# Fitting an antibody to a helical face of a sturgeon interleukin

A protein surface that mixes leucines with aspartates and glutamates poses a chemical problem: a binder must cover the greasy side chains without stripping water from the acids and offering nothing in return. Such a surface occurs on the helices of an interleukin from the Atlantic sturgeon, Acipenser oxyrinchus oxyrinchus, the target of this antibody Fv design.

Target sequence: MSTDIKQLLQCRNPENLEDYYTPEYEPMCEATALRCFSLELDTWLQNYKGENRNQAENHVECFLDTAGYVAEEAQNQSCNKTCEEYDTKKSQQFLHALENFIQESISNK

Starting heavy and light variable domains: VH: EVQLVESGGGLVQPGGSLRLSCAASGFFLLVAGIHWVRQAPGKGLEWVAYIKASRGDIDYADSVKGRFTISADTSKNTAYLQMNSLRAEDTAVYYCSRHDIYRSSPSVLAYWGQGTLVTVSS VL: DIQMTQSPSSLSASVGDRVTITCRASQAIGNNLAWYQQKPGKAPKLLIYAASNLQSGVPSRFSGSGSGTDFTLTISSLQPEDFATYYCQSTNSPPTFGQGTKVEIK

Structure prediction before any mutation:
């Protein structure tokens, strides 16, 4: 997951002006956050107009499959948030926040 | 690991209805393309329907349009095929399959369930 | 809709034989073609995608070639576990399957 996000940060997309819901790390909401990141990352790819689209597709796919597995292990968490309750960020800040989220998730294990 | 488990098949009379379920695990169904593909006894594969919930994309084969409805409950990670006005030619094993999530065009069906049998007979 | 026609409908071959199955699309589909193997009572298994790319976990004796309208699946040295029915599929929308080719081991 983290390696894929580092690669996506190299994929410049200057025409992507969309706002993306950007979960903060909370141990009880990890599965909810991964679901939100997955939906927003799918949208990010749909709006991707940069070079190396095939490379971006591969990294997004790898992330999304891994996120699904990780979220299943966390499905007993009690979380009362929806995706729309999180702050939004632009493309690059969203990807940086996702990378930080993954690093924090690893550190808390 | 990615898994798809079909259920809801059975014996039904012509004109009847049946709802199939496709329970997904190991991925978020919300961001995946899900297909139904059927195979009549001794026959080949026939594509039936497609859904990608995050994009609102739905499509049907001409042979089932107006009789079948595909849907998803993303909170249960489950897709459904509601089959109405069933005919004898709808007798088949019904598979659900996930296509490759993000290749820019093609419906490559890399993951399949084990199938559920629907028999339409008087 | 794109029609896919497979040849032959069935064949018999011995272990070790080179087996070739062909698939023709009713119109050009580029490399948007997949091949599947199906054993009795089992779901189809993806072998080849994008006409020539081997799916992970598929033995290297399987290969695919072709583009446009004419495509070939080759098994370089047939094994006893390769007794199955093989389907080509246009991966365009809507996806469409060939009628299948049954491979029987002598």
């Amino acid at each position: 997951m983290s390696t894929d996000i580092k690669q996506l940060l190299q994929c410049r997309n200057p025409e992507n002006l969309e706002d993306y819901y950007t979960p903060e790390y909370e141990p009880m909401c990890e599965a909810t956050a991964l679901r939100c990141f997955s939906l927003e990352l799918d949208t990010w790819l749909q709006n991707y107009k940069g070079e190396n689209r095939n490379q971006a597709e591969n990294h997004v796919e790898c992330f999304l499959d891994t996120a699904g597995y990780v979220a299943e292990e966390a499905q007993n968490q009690s979380c009362n948030k929806t995706c729309e309750e999180y702050d939004t960020k632009k493309s690059q800040q969203f990807l940086h926040a996702l990378e930080n989220f993954i690093q924090e998730s690893i550190s808390n294990k | 690991e990615v898994q798809l488990v079909e259920s809801g098949g059975g014996l039904v009379q012509p004109g009847g209805s049946l709802r199939l379920s496709c329970a997904a695990s190991g991925f978020f169904l919300l961001v995946a393309g899900i297909h139904w593909v059927r195979q009549a006894p001794g026959k080949g594969l026939e594509w039936v329907a497609y859904i990608k919930a995050s994009r609102g994309d739905i499509d049907y084969a001409d042979s089932v349009k107006g009789r079948f409805t595909i849907s998803a409950d993303t909170s249960k990670n489950t897709a459904y095929l509601q089959m109405n006005s069933l005919r004898a030619e709808d007798t088949a094993v019904y598979y659900c399959s996930r296509h490759d999530i993000y290749r820019s065009s093609p419906s490559v069906l890399a993951y399949w369930g084990q199938g559920t049998l629907v028999t339409v007979s008087s | 809709d794109i029609q896919m026609t497979q040849s032959p409908s069935s064949l018999s071959a011995s272990v070790g034989d080179r087996v070739t199955i062909t698939c023709r699309a009713s119109q050009a589909i580029g490399n948007n073609l997949a091949w599947y193997q199906q054993k009795p009572g089992k779901a189809p298994k993806l072998l080849i995608y994008a006409a020539s790319n081997l799916q992970s976990g598929v033995p290297s004796r399987f290969s695919g070639s072709g583009s446009g309208t004419d495509f070939t699946l080759t098994i370089s040295s047939l094994q006893p576990e390769d007794f199955a029915t093989y389907y080509c599929q246009s991966t365009n929308s809507p996806p469409t399957f060939g009628q299948g080719t049954k491979v029987e081991i002598k």

All structures and binding outcomes described here came from computation, not experiment. The prefixes H: and L: denote the heavy and light chains, each numbered sequentially, and unprefixed residues belong to the target. A script chose the replacements, and each mutant was built from and compared with the best design so far.

## The heavy-chain loops CDR-H1 and CDR-H3

The first mutant, H:G26Y + H:F27W, enlarged two neighbors in CDR-H1. Their original contacts were unknown, because the starting design could not be placed reliably on the target. The mutant ranked worse and was discarded. It too lacked a dependable position, leaving no contacts to explain the result.

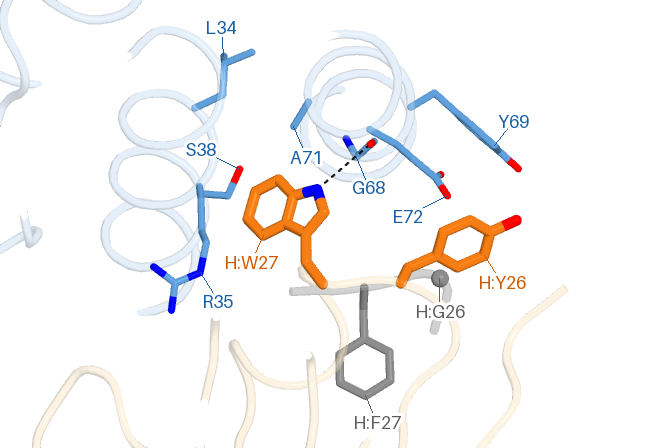
H:G26Y + H:F27W near target Arg35, Tyr69 and Glu72, with old side chains in gray, new ones in orange and target residues in blue. Here and below, any dashes link polar atoms that lie close in one sampled model; the description keeps to bonds found in a majority of the models.

H:G26F + H:I101Q paired a ring in CDR-H1 with an amide in CDR-H3, again with no known contacts to begin from. The predicted effect was positive, and both replacements were kept. A defined complex emerged in which H:Phe26 lay against Tyr69 and Glu72 and hydrogen-bonded to Glu72 through the backbone. H:Gln101 made no lasting contact. The ring may have helped anchor the loop, although the two replacements were not separated.

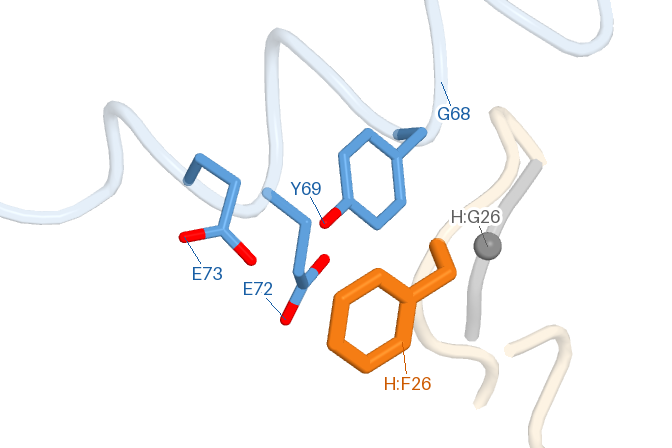
H:G26F beside target Tyr69 and Glu72.

H:V31L + H:H99D lengthened a CDR-H1 valine that touched Ser38, Asp42 and Leu64, and replaced a CDR-H3 histidine with no consistent contact. This mutant was predicted to bind more weakly. Its placement became uncertain. An extra carboxylate may have been unwelcome near an acidic surface, but the leucine could also have contributed.

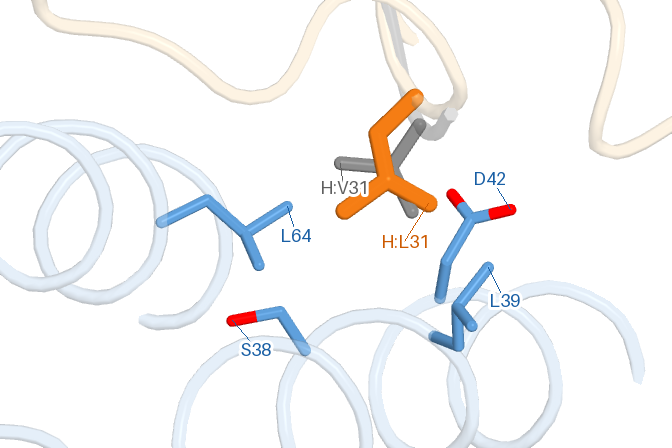
H:V31L among target Ser38, Leu39, Asp42 and Leu64.

H:F27L + H:L30G shrank two CDR-H1 residues: H:Phe27 only grazed Gly68, while H:Leu30 rested on Arg35 and Leu39. The pair ranked far worse, and no reliable complex remained. Glycine removes the side chain and loosens the backbone, so the loss at H:30 was a plausible cause.

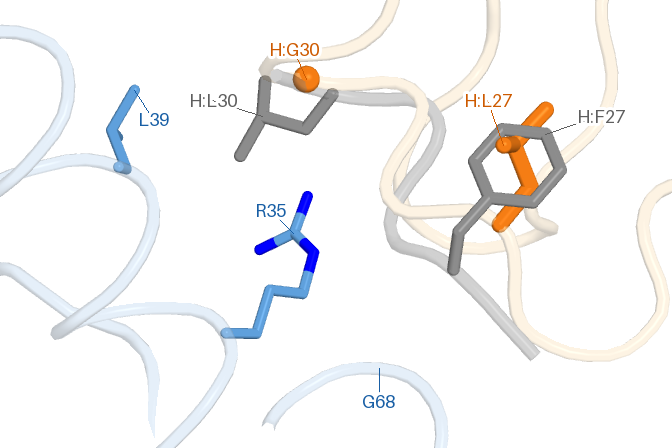
H:F27L + H:L30G with target Arg35, Leu39 and Gly68.

H:F28K + H:Y102L removed two rings. H:Phe28 had nestled among Leu34, Arg35, Ser38, Ala67, Gly68 and Ala71, and H:Tyr102 had covered Glu61, Leu64 and Asp65. The change was predicted to diminish binding greatly, and the model lost its defined orientation. Small alanine and glycine residues leave room on a helix for a flat ring. Lysine would probably fill that hollow poorly while bringing positive charge toward Arg35, though its effect could not be separated from that of the leucine.

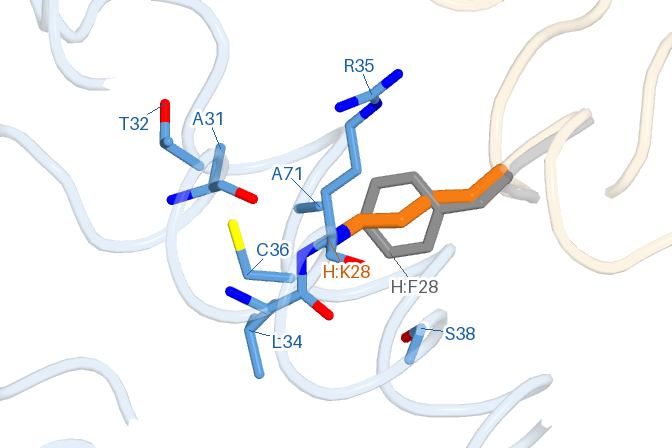
H:F28K near target Leu34, Arg35, Ser38 and Ala71.

## Within CDR-H3

H:Y102F removed only the hydroxyl from the ring lying over Glu61, Leu64 and Asp65. It was predicted to be neutral, and tyrosine stayed. The phenylalanine showed a backbone hydrogen bond to Glu61 in place of the earlier packing. The hydroxyl therefore appeared dispensable in this background.

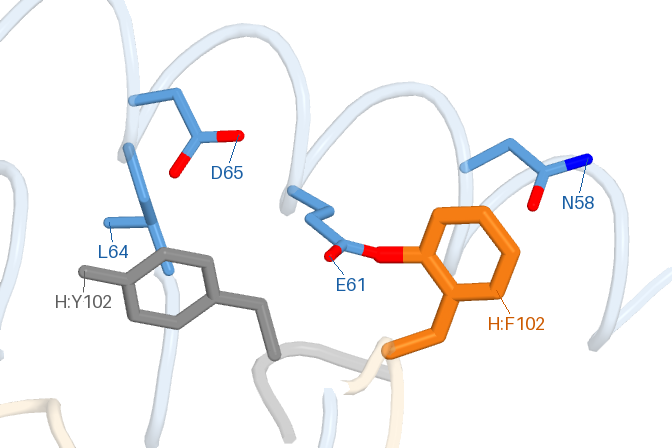
H:Y102F beside target Glu61, Leu64 and Asp65.

H:P106S replaced a proline that had no persistent contact with the target. The mutant ranked better and became the best design so far. Serine made no steady contact either, but the interface shifted. H:Arg103 reached Leu45, while the H:Val31 contact with Asp42, the H:Thr74 hydrogen bond to Arg35 and the H:Arg98 salt bridge to Asp65 disappeared. These exchanges did not clearly explain the gain; releasing proline's backbone constraint may have let the loop settle differently.

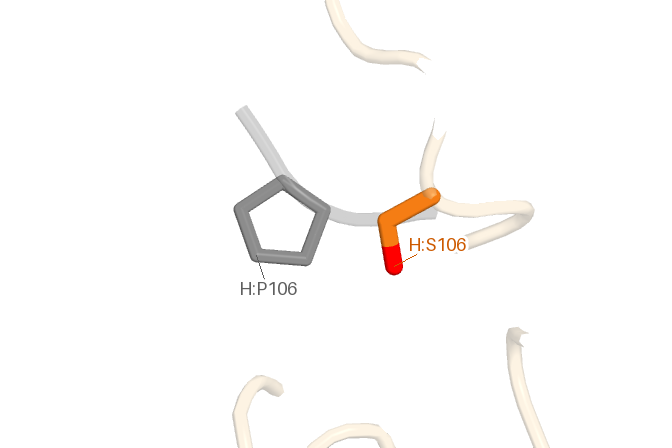
H:P106S, with no target residue close enough to be drawn.

## CDR-H2 and the flanking loops

H:F26G + H:R55G stripped away the ring on Tyr69 and Glu72, along with a CDR-H2 arginine that formed a salt bridge to Asp42 and both packed against and hydrogen-bonded to Gln46. The predicted effect was strongly negative. The binder no longer had a credible placement, perhaps because it had lost holds at both ends of the site.

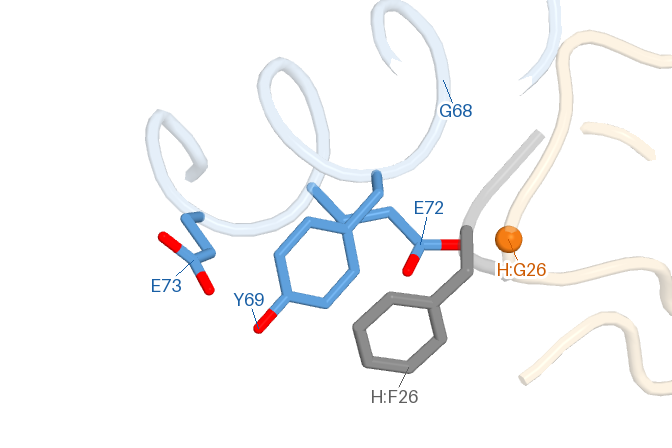
H:F26G with target Gly68, Tyr69, Glu72 and Glu73.

H:F26G + H:I58T removed the same ring, this time alongside a CDR-H2 isoleucine that did not consistently touch the target. Binding was predicted to be much weaker, and the complex was again undefined. This pointed toward H:Phe26, although H:Ile58 might have supported its own loop.

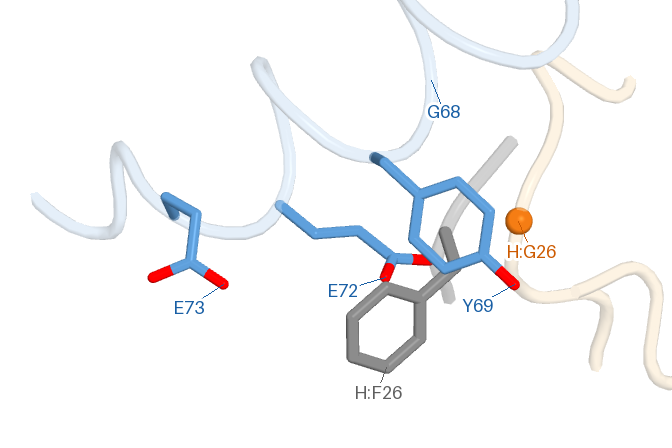
H:F26G next to target Tyr69 and Glu72.

H:R55Q + H:R103L neutralized two arginines. H:Arg55 engaged Asp42 and Gln46, whereas H:Arg103 touched Leu45 but sat near the like charge of Arg53. The replacements were predicted to be deleterious. H:Gln55 still packed against Gln46 but lost the salt bridge and hydrogen bond, and H:Leu103 found no stable partner. H:Tyr102 also left Leu64 and Asp65. The earlier contacts of H:Val31, H:Thr74 and H:Arg98 returned, but apparently these and any relief of repulsion did not make up for the losses.

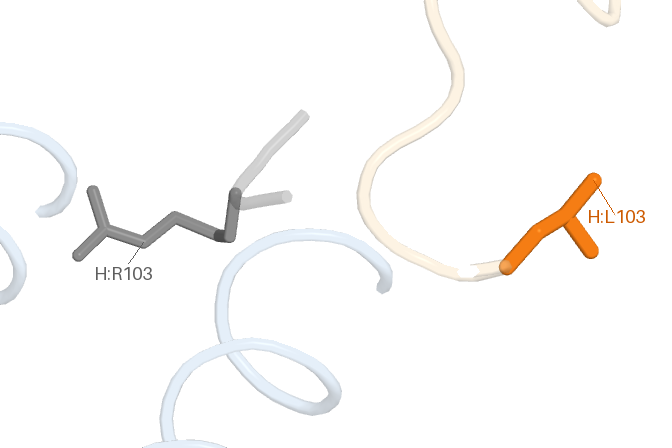
H:R103L, with the old binder laid onto the new pose and no target residue near enough to be drawn.

H:F26G + H:Q101I restored two starting residues, removing the ring from Tyr69 and Glu72 and a glutamine that by now leaned on Glu61. The mutant ranked far worse and could not be positioned with confidence. Evidently H:Ser106 could not sustain the modelled complex without this pair.

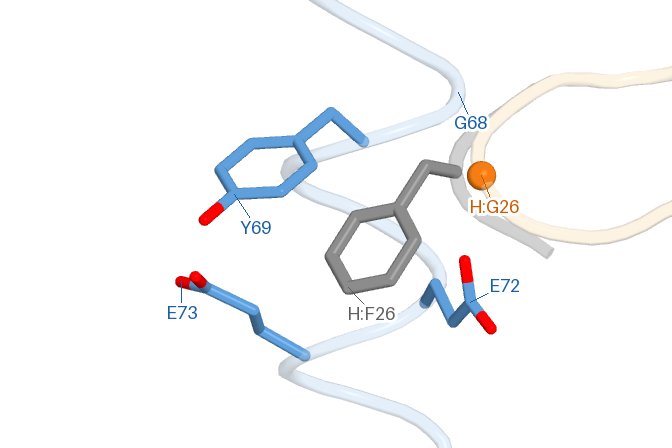
H:F26G opposite target Gly68, Tyr69 and Glu72.

## Around target Asp42, Glu61 and Glu72

H:V31L + H:R103Y altered the valine on Ser38 and Leu64 and the arginine lying against Leu45 near Arg53. The combination was predicted to boost binding, and both replacements were carried forward. H:Leu31 touched Ser38, Leu39, Asp42 and Leu64. H:Tyr103 spread over Leu45, Glu57, Val60, Glu61 and Leu64, with a hydrogen bond to Asp42 and a backbone hydrogen bond to Glu61. Meanwhile H:Phe28 left Leu34, H:Leu30 left Arg35, and H:Arg55 lost its hydrogen bond to Gln46.

Tyrosine seemed well matched to this mixed surface, covering hydrocarbon while offering a hydroxyl to an acid. Neither replacement could take sole credit, but the earlier setback with H:V31L evidently depended on its partner or background.

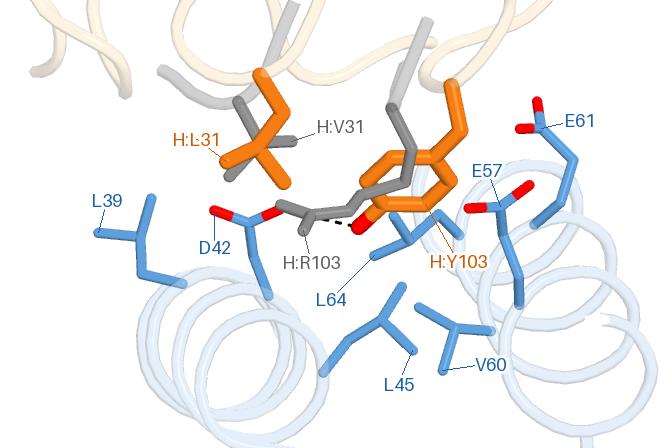
H:V31L + H:R103Y among target Leu39, Asp42, Leu45, Val60, Glu61 and Leu64.

H:Y102F + H:Y103W exchanged both CDR-H3 tyrosines, the first on Glu61, Leu64 and Asp65 and the second bridging from Asp42 to the Glu57–Leu64 stretch. This mutant ranked worse. H:Phe102 preserved its predecessor's contacts, and H:Phe28 regained Leu34. H:Trp103 kept the backbone bond to Glu61 but packed against Asp42, Leu45 and Gln46, giving up the hydrogen bond to Asp42 and the packing along that stretch. Since H:Y102F alone had been neutral earlier, tryptophan was the likelier cause.

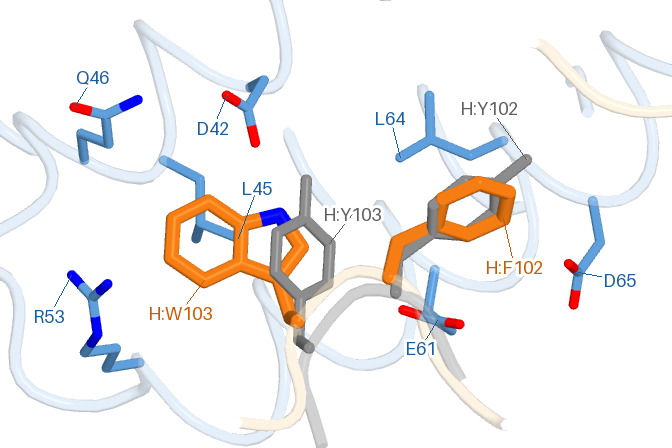
H:Y102F + H:Y103W with target Asp42, Leu45, Gln46, Glu61, Leu64 and Asp65.

H:F26W + H:F27N enlarged the ring on Tyr69 and Glu72 and made its neighbor, which brushed Gly68, polar. The predicted effect was sharply negative, with no trustworthy placement. Tryptophan may have been too bulky, or H:Phe27 may have shaped the loop. Every mutant that changed H:27 fared poorly, but each carried another replacement.

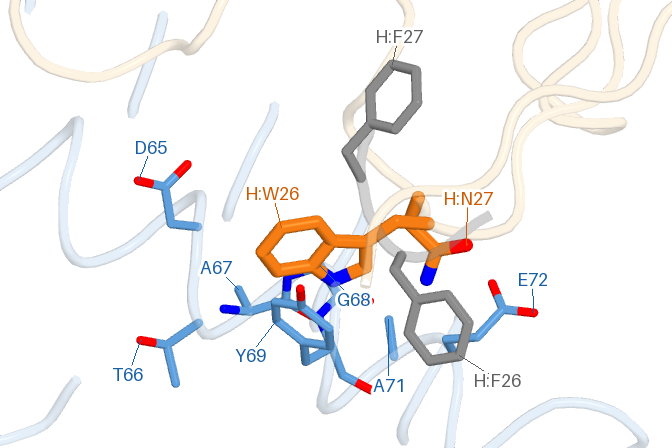
H:F26W + H:F27N near target Gly68, Tyr69, Ala71 and Glu72.

H:F26G + H:Y102H removed the ring on Tyr69 and Glu72 and put a smaller, more polar ring over Glu61, Leu64 and Asp65. It was predicted to bind far more weakly. H:Gly26 retained the backbone bond to Glu72 but none of the packing. H:His102 kept its backbone bond and added another hydrogen bond to Glu61, still touching Glu61 and Leu64 but losing Asp65. Hydrogen bonds apparently could not substitute for the lost packing.

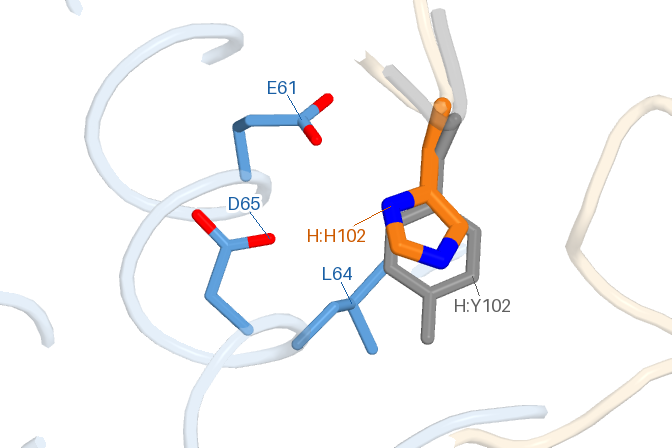
H:Y102H beside target Glu61, Leu64 and Asp65.

## What the site asks of a binder

The best design overall carried H:G26F + H:V31L + H:Q101 in place of isoleucine, together with H:R103Y + H:P106S. It ranked far better than the start, and its interface, formed by the heavy chain, was predicted with moderate confidence.

Final sequences: VH: EVQLVESGGGLVQPGGSLRLSCAASFFFLLLAGIHWVRQAPGKGLEWVAYIKASRGDIDYADSVKGRFTISADTSKNTAYLQMNSLRAEDTAVYYCSRHDQYYSSSSVLAYWGQGTLVTVSS VL: DIQMTQSPSSLSASVGDRVTITCRASQAIGNNLAWYQQKPGKAPKLLIYAASNLQSGVPSRFSGSGSGTDFTLTISSLQPEDFATYYCQSTNSPPTFGQGTKVEIK

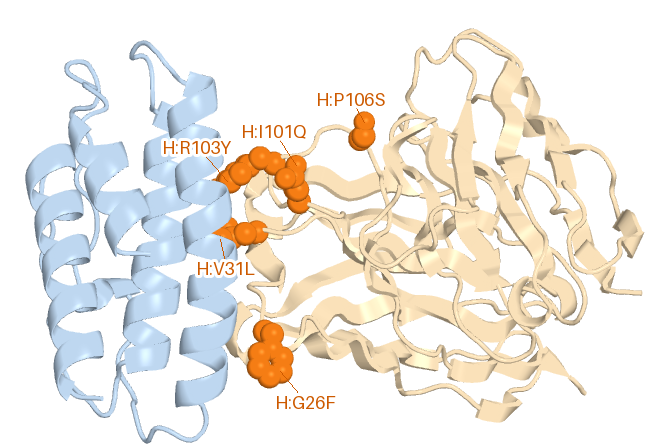
The final complex, with the target in pale blue, the binder in pale orange and side chains that differ from the start as orange spheres.

The predictions favored a largely nonpolar CDR-H1: phenylalanine at H:26 against Tyr69 and Glu72, phenylalanine at H:28 over Ala67, Gly68 and Ala71, and leucines at H:30 and H:31 around Leu39. In CDR-H3, they favored tyrosine or phenylalanine at H:102 over Leu64, and tyrosine at H:103 to cover Leu45 and Val60 while bonding to Asp42. H:Arg55 supplied a countercharge for Asp42, H:Gln101 lay against Glu61, and serine was preferred to proline at H:106.

The predictions argued against trimming contact residues to glycine, putting charge at H:28 or H:99, neutralizing H:Arg55, disturbing H:Phe27, or enlarging well-placed rings to tryptophan. These cautions came from paired replacements, so the blame at any one position remained an inference.